Client: What surface of the target, a DUF4262 domain-containing protein from Pseudomonadota, does this minibinder cover?

Consultant: It lies across a helix and the neighbouring strand and loops, a mix of hydrophobic and polar surface. Every structure and binding effect here is predicted by computation, not measured.

Client: The target sequence is: MNIIRAVALFAASLFSMNTSAKAPLPGFQLPKADSEYDEKVLADIKKVGWHHVHVRAEDGEPSFAYSLGFYANFGQPEIIVFGLPPHIAQQLLNITAIRFAGAKAAYETYTPYDDIAEGMRIAFIPVARQHYREYLGYAGWFYASIKADFPALQMVWPDKQGHFPWEPNYDQSFSRFQLLLDK

The starting binder, with two helices joined by a long loop, is: MRRDDDDGDDIWRDLEDWLRRLDGERDIDDDDDFFDYVDVDADDDEARRLRRLIRLILLEYIRRL

In silico complex, binder last:
């Protein structure tokens, strides 16, 4: 199975379309593995189109998970999500991977979507560049050939009443689960 | 495009397994080494079933917070 099949089809379209190319990653090269873990991650990205990174909660900060390969293989932002058990985060990332591989539009920021967890509001915010090293460090390694110049969005899930942190009725006790990386 | 109206039974079995993991047998074997992906070429019925299951799991998790 050609792991970069969607990218290859996109590149072939660009080649037949007069070179006003939307090649997502000029200068990108897959990094060399420095460990057996890196080898596994790179193999999965080649085979499946992406992999996830999960970071356990520590030092009073919530856990988080993010995608790796969405930009390289789908031309779409990497997605990070905070404060959820790893298998829940994995399933949310699976839905975004299916959408991105299907060449659908990227998510608009601060806009609720009800087709990720059907009928539940989920939203996205930008990840400010100052947060990349601390929260997207392995992605920085993966994209080192382009100086970690990749787009990223944070998936934000709501409180019990369906409100997001930027809405006035948000239950502030839920802020402990999600650091907001848009500033 | 096709619709699967009987996927509710499969969803309830999956949800029951998932709730069992949340309630006490999770954590140590479900840490950051796993990668449980769904094929990005999943058909419309599989994707729809996954979105329904995620809603149920996430609503129940949030309810318990």
């Amino acid at each position: 199975m050609n792991i970069i099949r969607a990218v290859a089809l996109f590149a072939a379209s660009l080649f037949s379309m007069n070179t006003s190319a939307k090649a997502p990653l000029p200068g990108f090269q897959l990094p060399k593995a420095d460990s057996e873990y890196d080898e596994k991650v790179l193999a999965d990205i080649k085979k499946v189109g992406w992999h996830h990174v999960h970071v356990r909660a520590e030092d009073g900060e919530p856990s988080f998970a993010y995608s790796l390969g969405f930009y390289a293989n789908f031309g779409q932002p990497e997605i990070i999500v905070f404060g959820l058990p790893p298998h829940i985060a994995q399933q949310l990332l699976n839905i975004t991977a299916i959408r991105f591989a299907g060449a659908k539009a990227a998510y608009e920021t601060y806009t609720p979507y009800d087709d990720i967890a059907e009928g539940m509001r989920i939203a996205f915010i930008p990840v400010a560049r100052q947060h990349y090293r601390e929260y997207l460090g392995y992605a920085g390694w993966f994209y080192a050939s382009i100086k970690a110049d990749f787009p990223a969005l944070q998936m934000v899930w709501p409180d019990k009443q369906g409100h997001f942190p930027w809405e006035p009725n948000y239950d502030q006790s839920f802020s402990r689960f999600q650091l907001l990386l848009d500033k | 495009m096709r619709r699967d109206d009987d996927d509710g039974d499969d969803i309830w079995r999956d949800l029951e397994d998932w709730l069992r993991r949340l309630d006490g047998e999770r954590d140590i074997d479900d840490d950051d080494d796993f990668f449980d992906y769904v094929d990005v070429d999943a058909d419309d019925d599989e994707a729809r079933r996954l979105r329904r299951l995620i809603r149920l799991i996430l609503l129940e998790y949030i309810r318990r917070l």

What does D30N+F34E+D36L do to the binder?

Consultant: It is predicted to bind more weakly, with no reliable pose. In the starting loop, Phe34 rests against the target's His52, Pro86, His87 and Gln90, Asp36 makes a backbone hydrogen bond to Asn94, and Asp30 grazes Pro86. Replacing the ring with a charge may be the main cost.

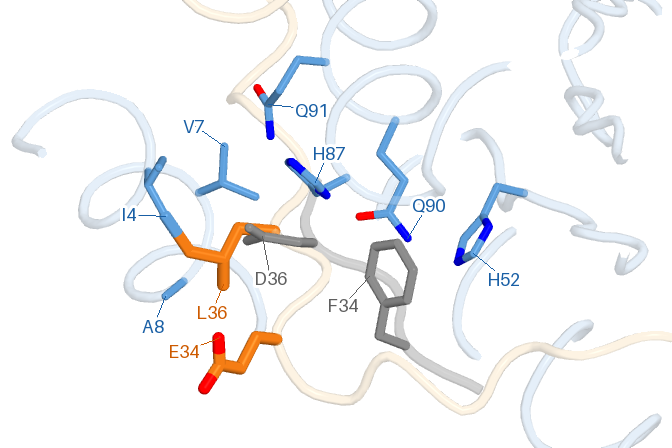
D36L and F34E near target His52, His87 and Gln90, with old side chains gray, new ones orange and target residues blue. Here and below, any dashes link polar atoms that lie close in one sampled model; the text follows the consensus of the predictions, so the two can differ.

Client: How about V38I+I54V?

Consultant: Predicted binding is about the same. Ile38 keeps the backbone hydrogen bond to target Asn94, which needs no particular side chain. In the second helix, Val54 still meets the target's Gln91 and Leu92, trading Ala117 for Ile95. The starting design remains the running best.

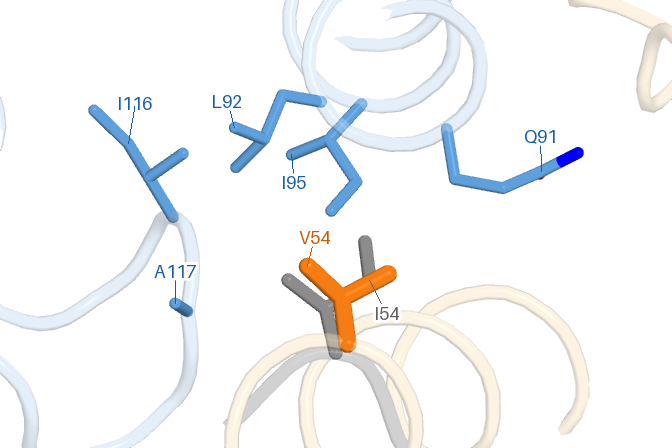
I54V beside target Gln91, Leu92, Ile95 and Ala117.

Client: And D31Y+F35I+R51L?

Consultant: The modelled interaction gets much weaker, and the placement is uncertain. Asp31 has no steady contact to lose, but Phe35 lies against the target's Trp50, His51 and His52. Helical Arg51 lies along target Ile95, Asp115 and Ile116, with a backbone bond to Glu118. Shorter, branched replacements may fit either site poorly.

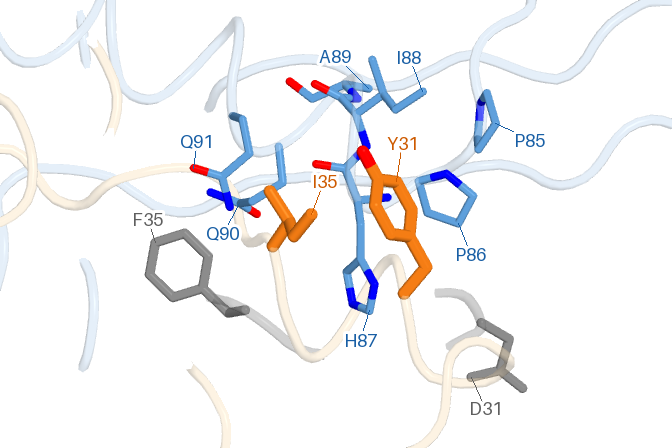
F35I and D31Y, overlaid on the earlier pose, near target Pro86, His87 and Gln90.

Client: What happens with D30Y+Y37D+I57P?

Consultant: This mutant is predicted to bind far more weakly, without a dependable pose. It puts a charge where the loop's Tyr37 touches target Val48, and a proline where Ile57 touches target Ile88. Proline lacks the amide hydrogen a helix needs, so it may disrupt the second helix.

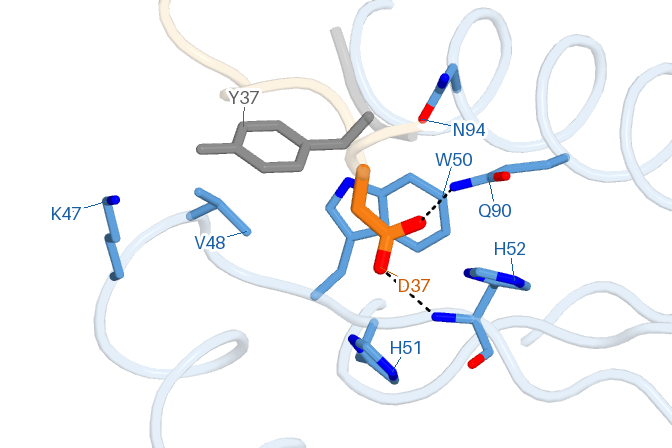
Y37D near target Val48, Trp50 and His51.

Client: What about L58F+Y61E?

Consultant: Predicted binding is much weaker, and no convincing pose emerges. From the second helix, Leu58 fits among the target's Leu84, Leu92 and Met120, while Tyr61 covers Leu84, Pro85 and Ile88. Phenylalanine could crowd this hydrophobic patch, and glutamate would bring it an unpaired charge.

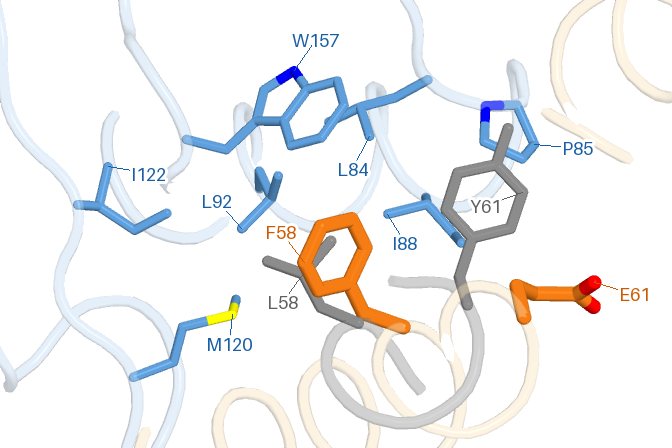
L58F and Y61E by target Leu84, Pro85, Ile88, Leu92 and Met120.

Client: How does R63D+L65Y fare?

Consultant: The modelled interaction gets weaker, with the binder's position left unclear. Arg63 only brushes target Lys160, whereas the terminal Leu65 sits against Trp157, Phe174 and Phe177. Tyrosine may be too bulky among those rings, though its effect cannot be separated from the aspartate's.

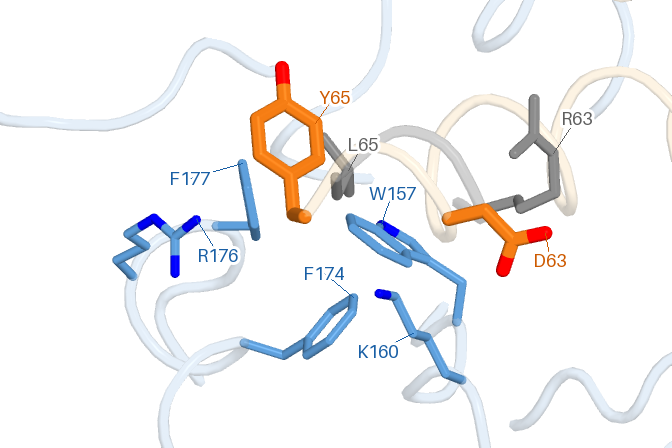
L65Y and R63D near target Trp157, Lys160, Phe174 and Phe177.

Client: And W18I+F34E+V40P?

Consultant: It is predicted to bind more weakly, again with no trustworthy pose. The changes affect Trp18, in the first helix against target His87 and Ile88, the Phe34 ring by His52, and the loop's Val40 against Ala97 and Ala101. F34E recurs from an earlier weaker mutant, which makes it a suspect.

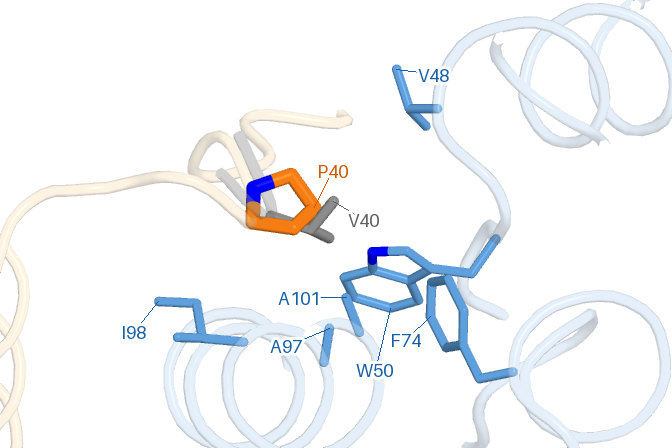
V40P near target Phe74, Ala97 and Ala101.

Client: What comes of D41N+R55G+R63E?

Consultant: The modelled interaction gets stronger, making this the running best. In the second helix, Glu63 makes a backbone hydrogen bond to target Lys160, and an acid plausibly suits that neighbour better than arginine, although the aspartate mutant shows that charge is no guarantee. Gly55 gives up most of Arg55's contact with target Ala117 and Glu118, while the loop's Asn41 stays out of steady contact. No single change can take the credit.

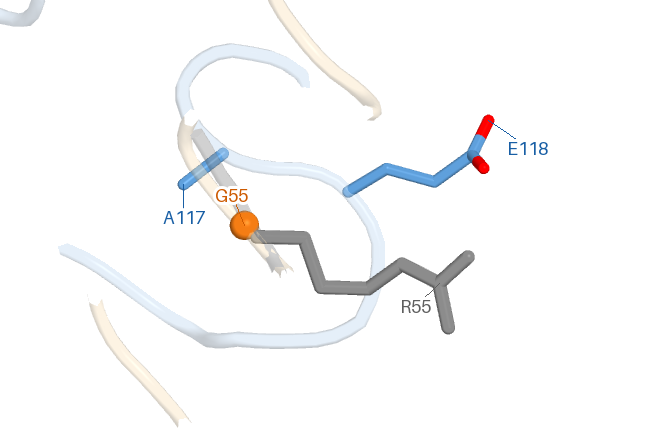
R55G beside target Ala117 and Glu118.

Client: Building on that, what does F35Y+V40P+L59G do?

Consultant: This mutant is predicted to bind more tightly and becomes the running best. The pose shifts: Tyr35 moves from the target's Trp50 region to Pro86, and Pro40 keeps Ala97 while exchanging Ala101 for Phe74. Gly59 hardly reaches target Met120, which Leu59 covers. Proline may stiffen the loop while offering a nonpolar ring to Phe74, so its earlier showing could reflect the changes it came with.

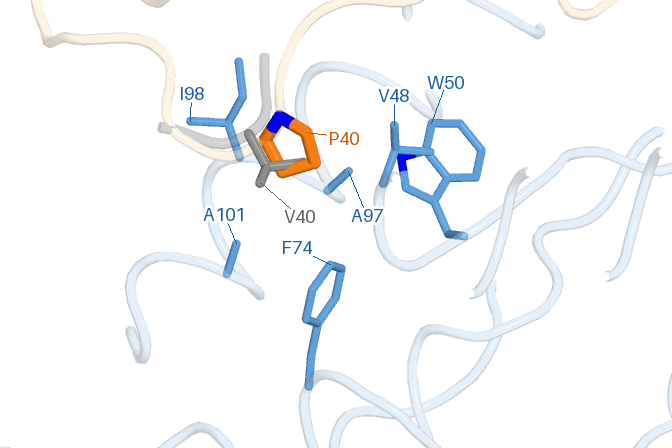
V40P among target Val48, Trp50, Phe74 and Ala97.

Client: How about W18D+D36H+L50M?

Consultant: Predicted binding is weaker, and the pose moves. Asp18 reaches target Arg133, and His36 meets Asp44, Val48 and Trp50. In the second helix, Met50 keeps target Ile95 and adds Ile98, but leaves Gln91 and Asn94. The backbone hydrogen bonds from binder positions 36 and 38 to Asn94 disappear, which may outweigh the new contacts.

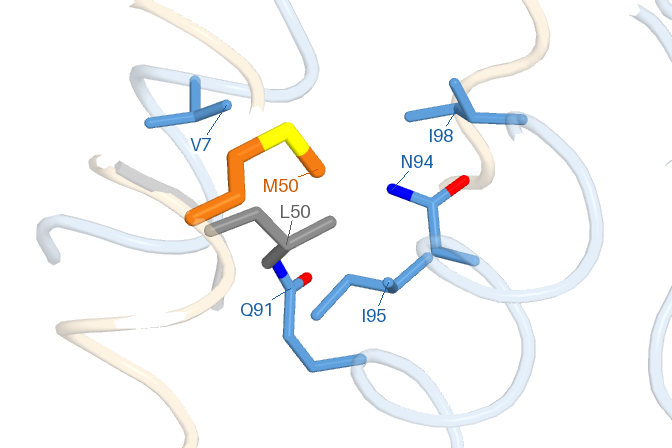
L50M near target Gln91, Asn94, Ile95 and Ile98.

Client: What about Y35H+P40Y+A47P?

Consultant: The modelled interaction gets far weaker. His35 hydrogen-bonds to target Asp44, and Tyr40 adds Val48 and a hydrogen bond to Trp50, while Pro47 loses alanine's light touch on Ile95 and Ile98. The binder shifts, and its backbone bonds to Asn94 break. The larger Tyr40 might pull the loop out of register, or proline might disturb the second helix.

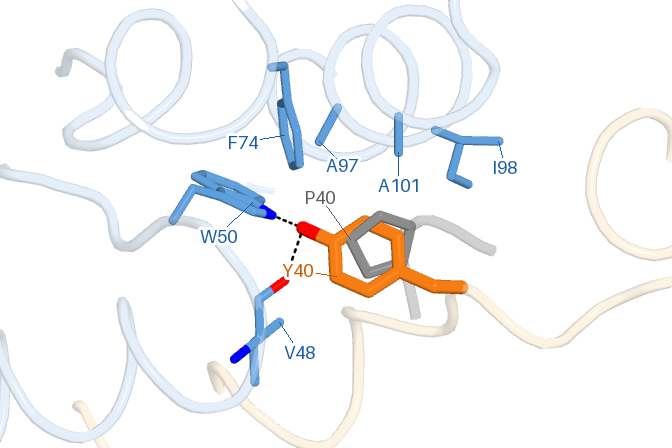
P40Y among target Val48, Trp50, Phe74 and Ala97.

Client: And R20Y+E25D+L50Q?

Consultant: It is predicted to bind more weakly. Neither Tyr20 nor Asp25 has a steady partner. Gln50 hydrogen-bonds to target Gln91 but gives up leucine's packing on Asn94 and Ile95. In the altered pose, the loop again loses its bonds to Asn94, and binder Arg51 approaches the like-charged Arg99. A polar group seems a poor exchange for that packing.

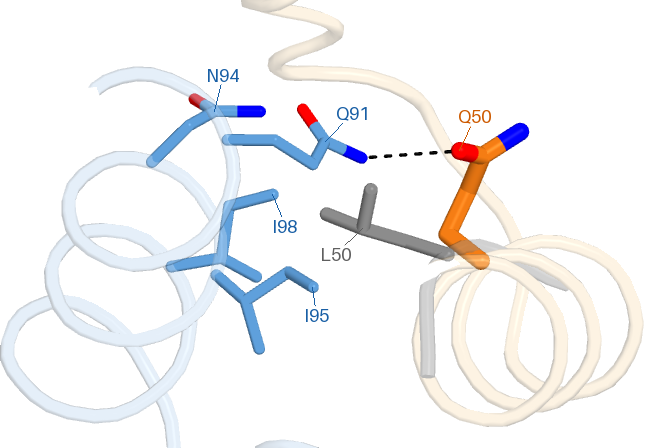
L50Q by target Gln91, Asn94 and Ile95.

Client: What is the outcome for L22A+L50N+R52K?

Consultant: The modelled interaction gets weaker. Position 22 has no steady contact before or after. Asn50 scarcely reaches target Ile95, and Lys52 stays beside Glu118 without arginine's salt bridge. The pose shifts and the Asn94 bonds go, as with the other Leu50 replacements, suggesting that this leucine helps hold the loop in place.

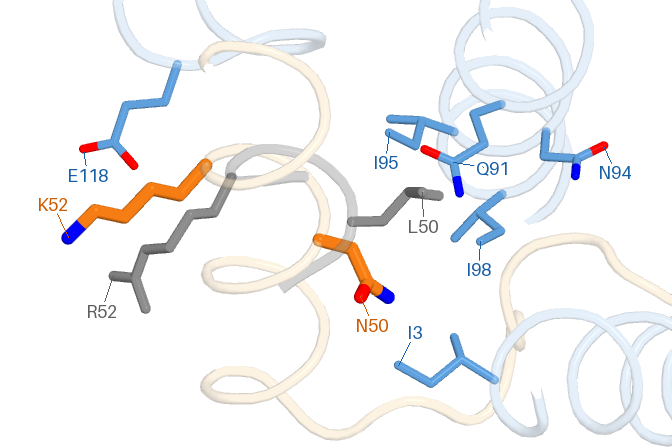
L50N and R52K near target Asn94, Ile95 and Glu118.

Client: How does Y37Q+L58F+E63I turn out?

Consultant: Predicted binding is much weaker, with no credible pose. In the running best, Tyr37 lies on target Val48 and Trp50 and hydrogen-bonds to the Val48 backbone, Leu58 fills its hydrophobic patch, and Glu63 bonds to Lys160. All these sites are disturbed together, though the repeat of L58F fits the idea of crowding.

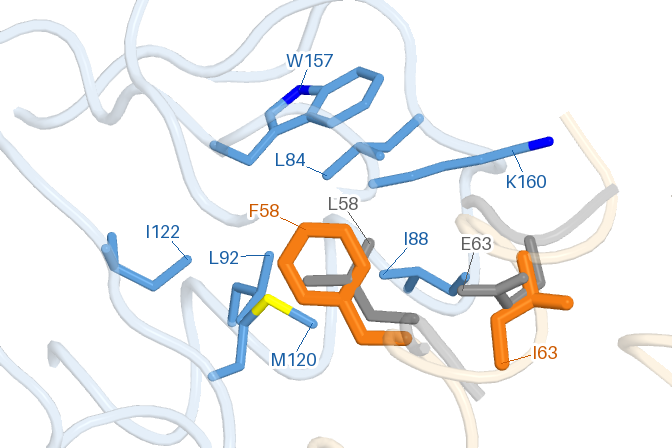
L58F and E63I near target Leu84, Leu92, Met120 and Lys160.

Client: What does R48E+L65Q give?

Consultant: This mutant is predicted to bind more tightly and is the new running best. Gln65 keeps target Phe174 and Phe177 but leaves Trp157. In the second helix, Glu48 comes near the like-charged target Glu118, where Arg48 has no steady contact. These local contacts do not explain the gain. Elsewhere, binder Leu19 now meets Trp141, and Asp32 forms a salt bridge with Lys40, which may contribute.

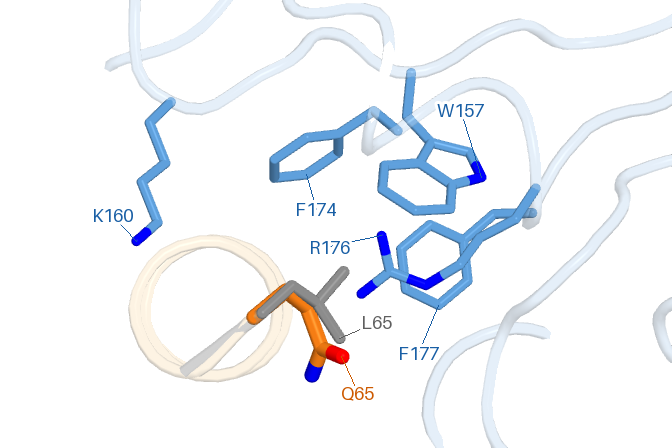
L65Q beside target Trp157, Phe174 and Phe177.

Client: What about L15V+D23R+Y61M?

Consultant: The modelled interaction gets much weaker. Val15 loses leucine's contact with target Ala144, and Arg23 finds no steady partner. Met61 still covers target Leu84, Pro85 and Ile88, but lacks the hydroxyl that bonds to the Gly83 backbone. As the pose shifts, the first helix also leaves Arg133 and Trp141, so both helices may be less well anchored.

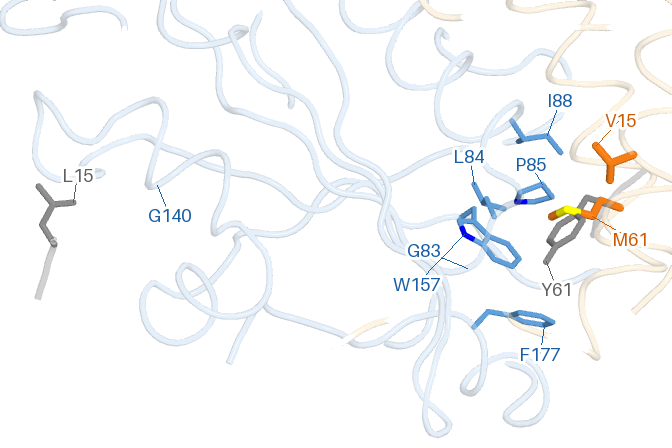
Y61M and L15V with target Gly83, Leu84, Pro85, Ile88 and Gly140.

Client: And D14Q+W18L+I57V?

Consultant: Predicted binding is essentially unchanged, so the running best stays. Gln14 loses a faint contact with target Arg133, and Val57 keeps Ile88 but not Gln91. Position 18 moves from the target's Tyr132, Arg133, Gly137 and Gly140 to His87, while binder Leu22 picks up Ile88. The first helix seems to have an alternative resting place that compensates.

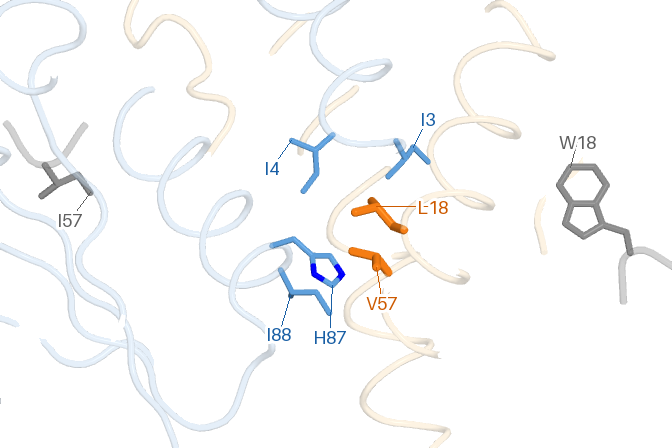
W18L and I57V near target His87 and Ile88, with the old binder overlaid on the new pose.

Client: Which design comes out best overall?

Consultant: The one carrying F35Y+V40P+D41N+R48E+R55G+L59G+R63E+L65Q. It is predicted to bind far more tightly than the start, with a confidently modelled interface.

Its sequence is: MRRDDDDGDDIWRDLEDWLRRLDGERDIDDDDDFYDYVDPNADDDEAERLRRLIGLILGEYIERQ

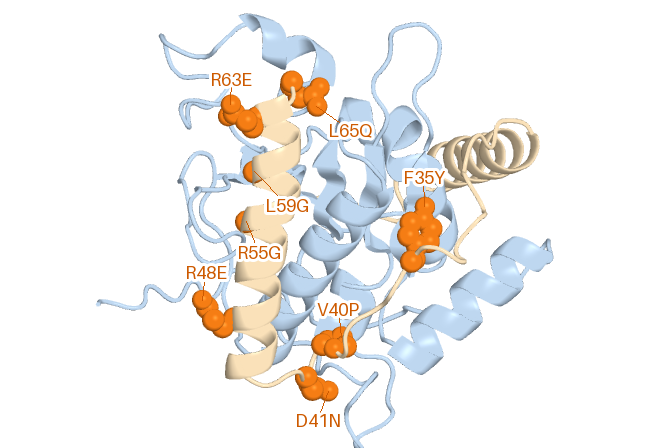
The final complex, with the target pale blue, the binder pale orange and side chains that differ from the start as orange spheres.

Client: So what does this target want from a binder?

Consultant: The predictions favor a helix with medium-sized hydrophobic side chains along the target's Leu84, Ile88, Leu92, Ile95 and Met120. That means leucine at binder positions 50 and 58, with isoleucine or valine at 54 and 57. Tyr61 adds a ring and a bond to target Gly83, Arg51 and Arg52 engage Glu118, and Glu63 meets Lys160. Ile62 and Gln65 lie against the target's aromatic cluster around Phe174, while positions 55 and 59 tolerate glycine.

In the loop, they favor backbone hydrogen bonds from positions 36 and 38 to target Asn94, an aromatic Tyr37 by Trp50 and His51, and a compact Pro40 by Phe74. The first helix contributes hydrophobic contacts through Leu15, Trp18 and Leu19, but its placement is more negotiable.

Changes to avoid include acids replacing the rings at 34, 37 and 61, extra bulk at 58, polar residues at 50, proline in the second helix, and anything that pulls the loop off Asn94. Because every mutant combines changes, these preferences are inferences from the overall pattern.